The target is a SnoaL-like domain-containing protein from Mycobacteriales.

Target sequence: MQGWEIDVREQVRQTLSDYTAATDRFDLHALAGCFAPDGVLEFTGGVEPLKGPAAIEAGLGSAMARDPDPHRQAPTHVRHHVSSIRFGSVNRDRVEVSSYFAVHTDVGLDHWGRYRDVLVEGDGRWLFAHRRITVDAFAAASLMR

Starting binder sequence: QKRLEGVPVVFKTETDDKSDYIKYVGKLTADDGTEYIITLVHNKDNPADHEVTAKDAKTKKEVKVEKYNNGAIVHLKNGQELFIANYIKLATI

Predicted structure:
């Protein structure tokens, strides 16, 4: 493996980790900052995709529960564990990568699924051009369904 | 309708990296045209450690906020209520 490819793979892994840290802190601005200016956050299952960092931050912020049960237990911990990171094509300016995620909350394993990602290089960072998220299942006791 | 529904509150982050807390500031225009500034502060590692405040954007007077473990209810001057969650209830992110 060439040195430039090792550097790209490591920088892509850093962005995957930055997204996860932002998600687990509910830091929508930092999460949106992981996307390229025309980057797309897509959800499998018919929810409209969000295009660009401003729309991502606003769209996720407005998705706070409209009428949640105030007596429902809220998670005090959210931890995304990303694994089985599999690189597809790796170029100097574009990378395809897929992974699994498993989310633990106060109830233990809460839900799990898959990421399918395209990243591009911009200004010394690797940013999502596209992230497609598929939730495969929820535990019965999930706090986040 | 007492509880506001379908009205987006777009929060912006106002914090530094050294704080244990994240501060979100958002604006809401209620049905009567009154604008409110809504502030949510929560612990980066424990969202249940949170505070929500709300004030009339023009008068700067605070309105009643009722705290819950998963967020807070803001009681607007027109009798409407807005629930502010202390977490994003999107399992898909």

All structures and effects on binding described here are computed predictions, not measurements.

Is K18D+A85P in the binder predicted to be deleterious to binding of the target? No, it is neutral. The substitutions reverse a loop charge and put proline in the seventh strand. Neither this variant nor the starting design settles into a reliable position on the target, so the start remains the incumbent, the best design so far.

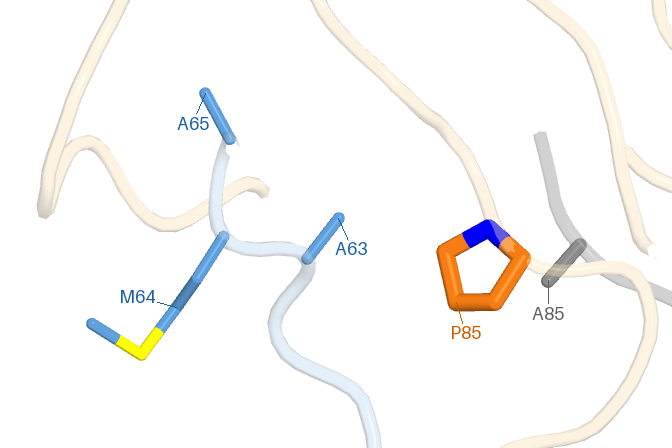
Close-up of A85P with target A63, M64 and A65; in the close-ups, the old side chain is gray, the new one orange and the target's residues blue. Here and below, any dashes link polar atoms that lie close in one sampled model; a bond that most other predictions lack is treated as absent in the text.

Would A85F+K89R be a step backward for this binder? No, the prediction is more like standing still. An aromatic ring in the strand and a different positive side chain in a nearby loop leave the docking uncertain, and neither is kept.

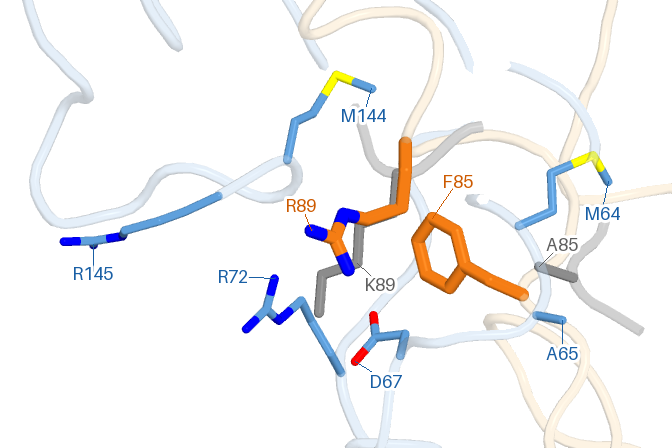
K89R and A85F, with target M64, D67, R72, M144 and R145.

Where does D45Q+N69Y+A91S+I93M stand relative to the incumbent in predicted binding? Behind it. All four substitutions lie in loops, and with no trustworthy interface before or after, none can be singled out as the cause.

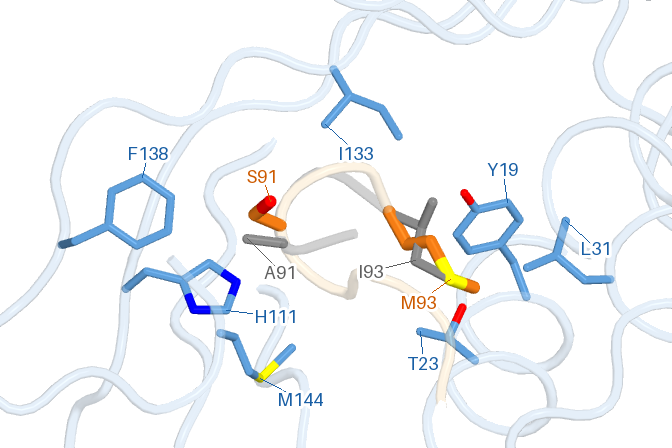
I93M and A91S, with target residues including Y19, T23, H111 and F138.

How would you describe the impact of F11H on predicted binding? Negligible, most likely. A hydrophobic ring in the first strand becomes smaller and more polar, but the binder's placement stays unresolved. F11 is retained.

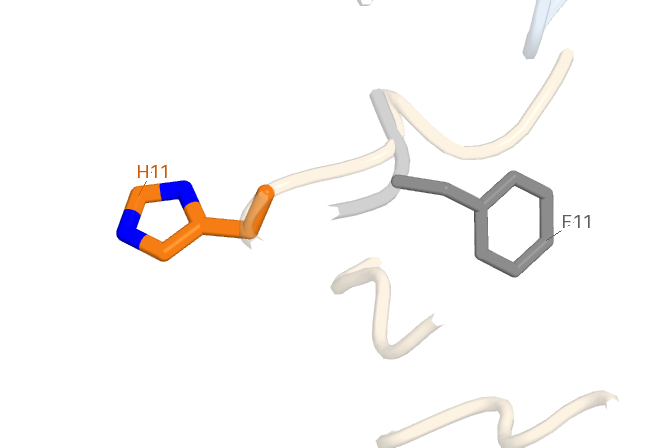
F11H, with the old binder laid onto the new pose and no target residue near enough to draw.

Is E5Y+A91G expected to be deleterious to binding? No, it is neutral. One loop trades an acid for an aromatic ring and another loses a methyl group, yet no dependable complex emerges. The incumbent stays.

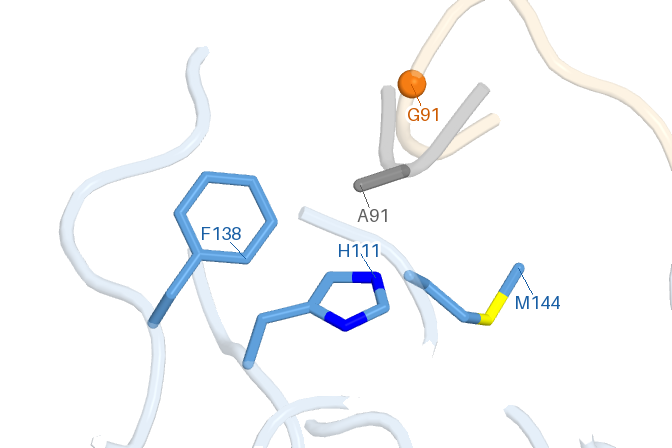
A91G, with target H111, F138 and M144.

Would T13R+I22L set this binder back? No, it is predicted to stay about where it is. A long positive side chain in the first strand and a reshaped hydrophobic one in the second leave the docking in doubt, and both are dropped.

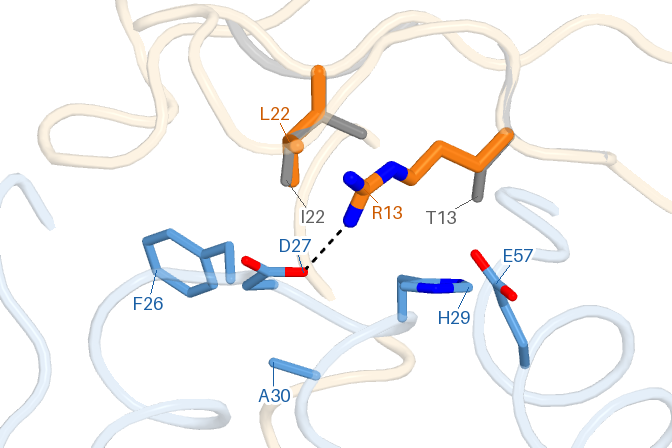
T13R and I22L, with the old binder laid onto the new pose and target F26, D27, H29, A30 and E57.

Where does P8K+V9I stand against the incumbent in modelled binding? Level with it. Replacing a rigid loop proline with lysine and enlarging its neighbor yields no credible interface, so the step is not carried forward.

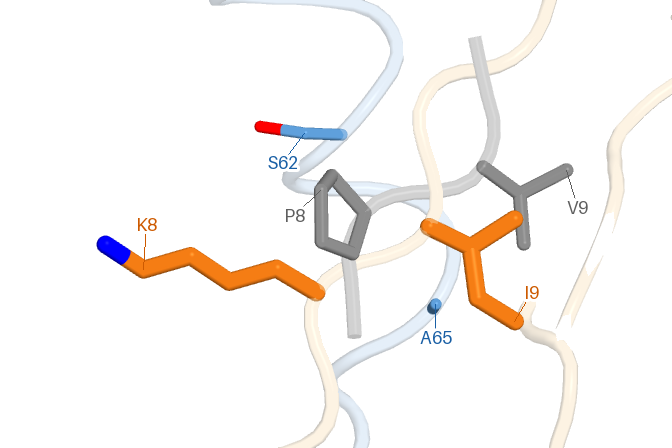
V9I and P8K, with target S62 and A65.

What impact is V9I+T92V expected to have on binding? A negligible one, most likely. Both substitutions make loops more hydrophobic, but this does not establish where the binder sits. The starting design remains the incumbent.

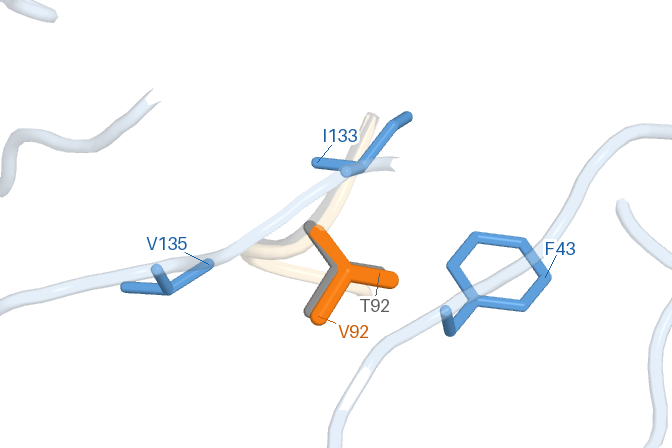
T92V, with target F43, I133 and V135.

Is E5W+A48Y predicted to be deleterious to binding? Yes, deleterious. Two large aromatic side chains enter loops and are discarded. The placement is still uncertain, so there are no reliable contacts to explain the decline.

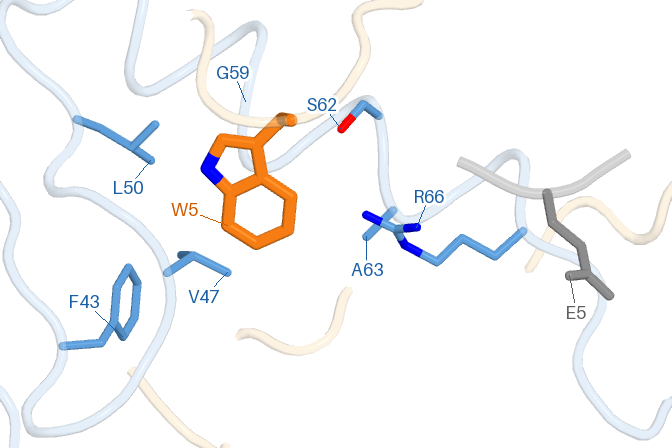
E5W, with the old binder laid onto the new pose and target residues including F43, V47, S62 and R66.

Would P47I be a step backward for this binder? No, it is a predicted step forward, and it becomes the incumbent. For the first time the binder takes a well-defined position. Its loop residue I47 rests against target F26, P75 and T76, and forms a backbone-to-backbone hydrogen bond with T76.

Proline has no amide hydrogen to donate and restricts the shape of a loop. Isoleucine frees the backbone and supplies a branched hydrophobic side chain suited to the target's phenylalanine and proline rings. Either feature may help anchor the binder, and since this substitution comes alone, the gain belongs to it.

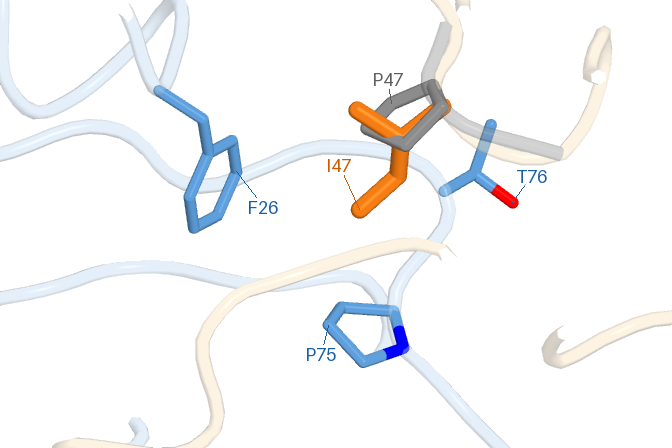
P47I, with target F26, P75 and T76.

Would you please tell me where Y24F+A85G+I88P+T92M stands relative to the incumbent? Ahead of it in predicted binding, and all four substitutions are carried forward. In the second strand, binder F24 keeps the tyrosine's contacts with target F26, L28 and M64, while giving up a hydrogen bond to the F26 backbone. P88 covers the same hydrophobic patch, as I88 did, and G85 preserves the alanine's backbone hydrogen bond with target M64.

The tail shifts more. Binder T92 lay against target F43 and V135, whereas M92 meets T23 and F26 and hydrogen-bonds through its backbone to H80. Binder A91 gains target L60, and binder I93 leaves target Y19 and T23 for F138 and a backbone hydrogen bond to H111. Binder K44 loses touch with target R25. A better-seated tail is a plausible explanation, but no single substitution can be credited.

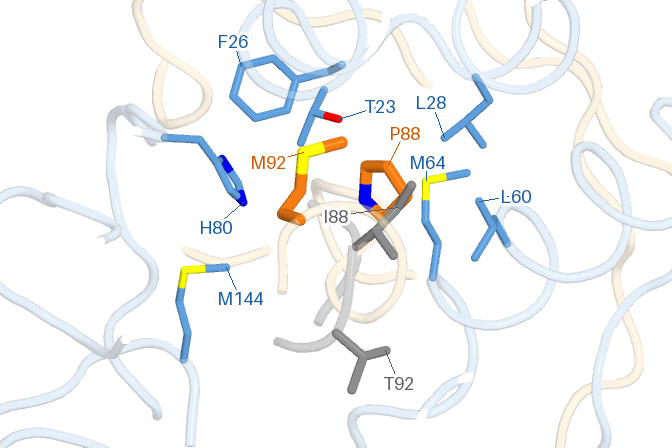
T92M and I88P, with the old binder laid onto the new pose and target residues including T23, F26, L28, M64 and H80.

How would you describe the impact of D45T+L90V on predicted binding? Negative, most likely, so the incumbent stays. Binder position 45 only grazes target T76, H77 and R79 with either side chain, although threonine removes a negative charge near that arginine. Binder L90 lies against target F43 and L60, while the shorter valine loses F43 and merely brushes L60 and A63.

Among other shifts, binder A48 gains target T76, but binder F11 and K89 lose target G61 and M144. Poorer hydrophobic filling at position 90 may be the cost, though the two substitutions are not tested apart.

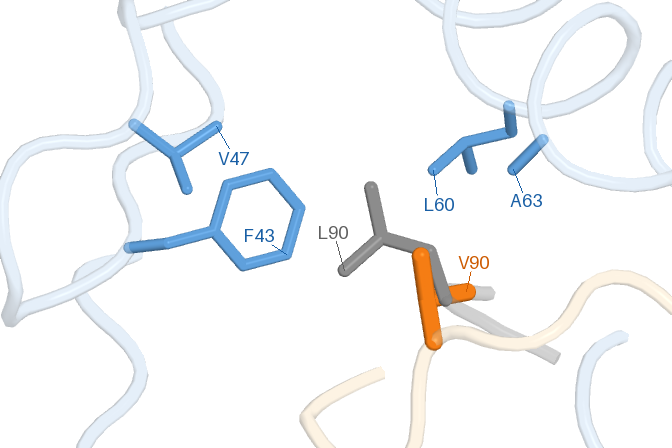
L90V, with target F43, V47, L60 and A63.

Is G85H expected to be deleterious to binding? Yes, deleterious, and glycine is kept. The histidine preserves the seventh strand's backbone hydrogen bond with target M64 and adds side-chain contact with that residue, while binder K44 regains target R25. These additions do not explain the decline. Perhaps a bulky ring is awkward where the two backbones approach so closely; in any case, more contact need not mean a better design.

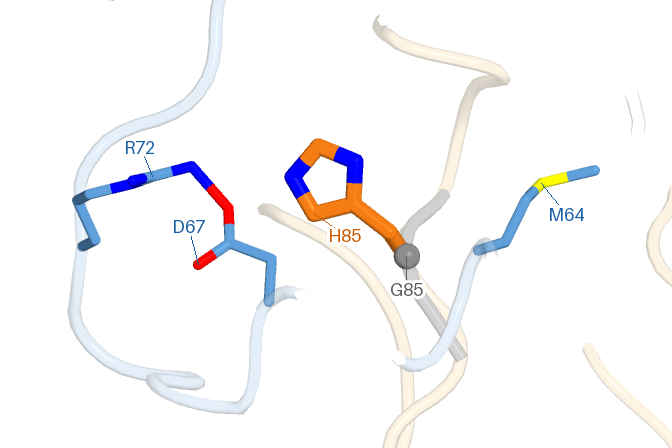
G85H, with target M64, D67 and R72.

Would Q1G+N43H be a step backward? No, the prediction is a step forward, and this pair joins the incumbent. Neither the binder's first residue nor position 43, in its third strand, touches the target consistently before or after. The contacts therefore offer no explanation, and any benefit may be indirect, through the binder's own conformation.

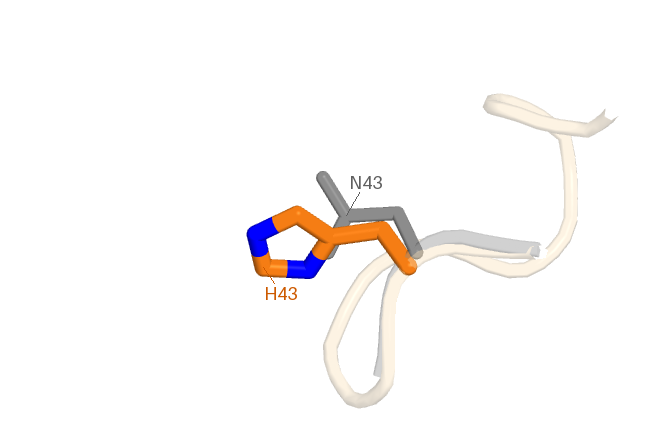
N43H, with no target residue near enough to draw.

Where does H42L+N86S stand relative to the incumbent in predicted binding? Far ahead, and it takes over. In the third strand, binder L42 lies against target F26 just as the histidine did, but presents a wholly nonpolar surface to the ring. In a loop, N86 skimmed target M64 and A74, and the smaller serine skims only A74.

Binder T13 exchanges contact with target D27 and a hydrogen bond to the L28 backbone for contact with H29 and a hydrogen bond to E57. The backbone of binder D45 gains a hydrogen bond to target H77, while binder Y68 loses target H71. A better hydrophobic match around target F26 could underlie the large gain, but the credit belongs to the pair.

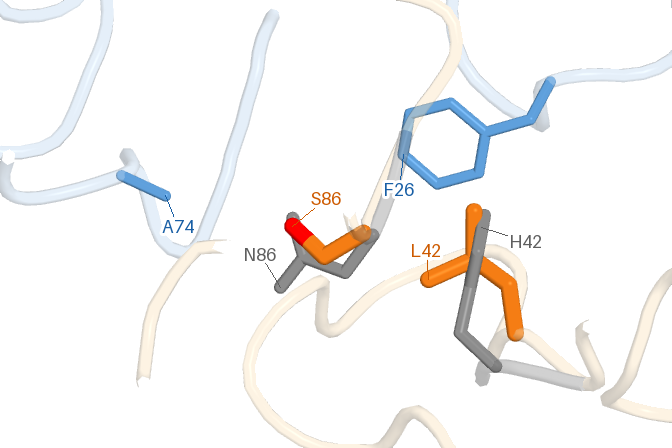
H42L and N86S, with target F26 and A74.

What is the expected impact of V9I+I22V+I47F+G85V on binding? Strongly negative, most likely, and none of it is kept. Binder V9 sat against target A65, whereas I9 only brushes S62 and A65. Shortening binder I22 trades firm contact with target F26 and D27 for glancing contact with R25 and F26. Binder F47 keeps the backbone bond to target T76 but leaves P75, spreading toward R25, H77 and V78. Binder V85, like histidine earlier, keeps its backbone bond and adds contact with target M64.

New hydrogen bonds form elsewhere, but those from binder D45 to target H77 and from binder N69 to target A74 disappear. Extra bulk at 47 and 85, with less at 22, may unsettle the fit, though the blame cannot be divided.

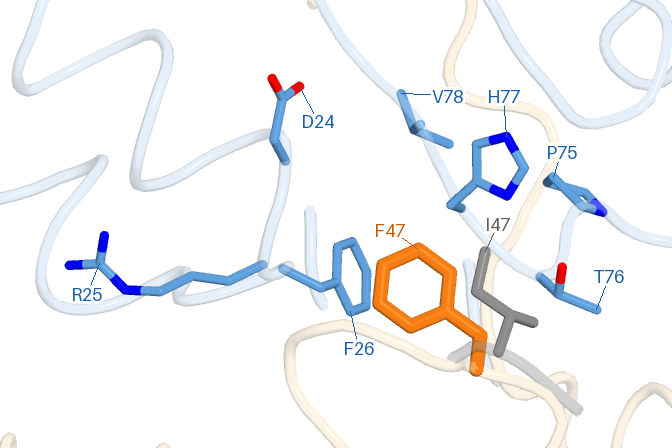
I47F, with target residues including R25, F26, P75, T76, H77 and V78.

Is N70E+V74I predicted to be deleterious to binding? No, it is neutral, and the incumbent stays. The binder's loop residue N70 hydrogen-bonds to the backbones of target D69 and R72 and lies against P70, R72 and A74. Glutamate retains only contact with R72, and binder N69 loses its bond to the target A74 backbone. Position 74, in the binder's sixth strand, makes no lasting contact either way. The lost bonds cost surprisingly little.

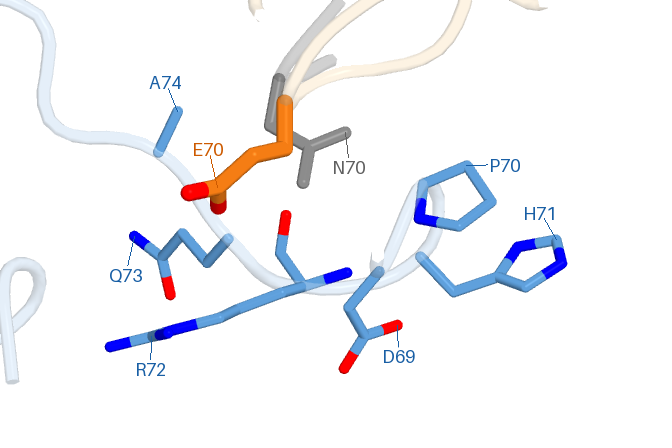
N70E, with target residues including D69, P70, R72 and A74.

Would N70E alone be a step backward? No, the predicted result is more like standing still, so asparagine is retained. The same hydrogen bonds disappear, but here the glutamate touches target R72 and A74 and forms a salt bridge with R72, while approaching the like charge of target D67. These effects might offset one another. However, the previous step is also neutral without that salt bridge, so this part of the interface may simply be tolerant.

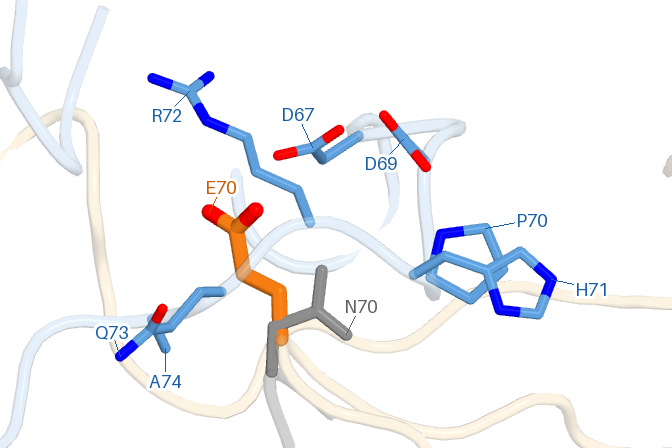
N70E, with target residues including D67, D69, P70, R72 and A74.

Where does F24Y+P88I stand relative to the incumbent in predicted binding? Far behind, and it is not kept. Binder F24 and P88 both cover target F26, L28 and M64; with the starting residues restored, the binder no longer has a dependable placement at all. An added hydroxyl and a more flexible loop might disturb this hydrophobic patch. Yet Y24 and I88 both touched it in the docked P47I design, so their cost seems to depend on the other substitutions made since, and neither is tested alone.

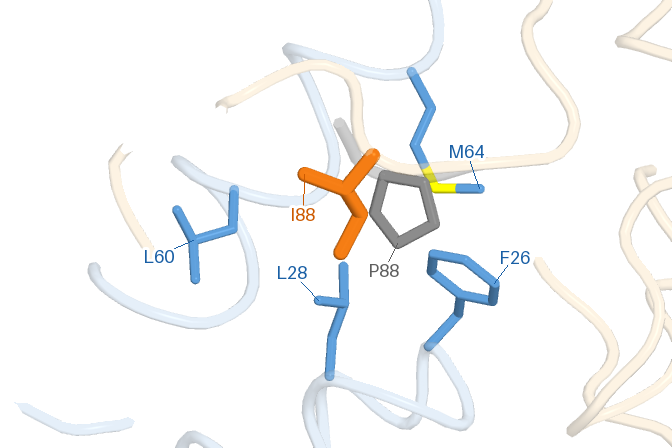
P88I, with target F26, L28, L60 and M64.

The best design overall carries Q1G+Y24F+H42L+N43H+P47I+A85G+N86S+I88P+T92M. It has a confidently modelled interface and is predicted to bind far better than the start.

Final binder sequence: GKRLEGVPVVFKTETDDKSDYIKFVGKLTADDGTEYIITLVLHKDNIADHEVTAKDAKTKKEVKVEKYNNGAIVHLKNGQELFIGSYPKLAMI

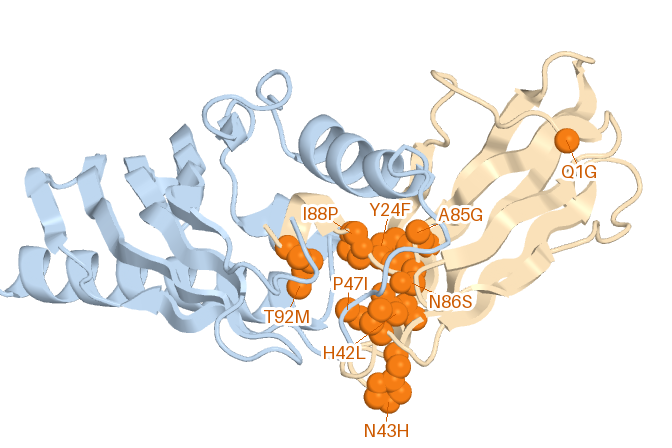
The whole final complex, with the target pale blue, the binder pale orange and side chains that differ from the start as orange spheres.

So what does this target want from a binder? The predictions favor nonpolar cover for target F26, L28 and M64, supplied by binder F11, I22, F24, L40, L42, Y87, P88 and M92. They favor isoleucine over proline at binder position 47, fitting against target F26 and P75 with its backbone bonded to T76, and glycine over histidine at 85, where the backbone pairs with target M64. In the binder's tail, the preferred design has hydrophobic side chains, with L90 reaching target F43 and L60, and I93 reaching F138. Polar contacts complete the modelled interface: binder T13 bonds to target E57, binder D45 pairs with target R79, and position 70 accepts either asparagine or glutamate.

The predictions argue against proline at 47, added bulk at 85, and restoring Y24 and I88 together. Shortening I22 or L90 and enlarging I47 also look risky, though those substitutions appear only in combinations.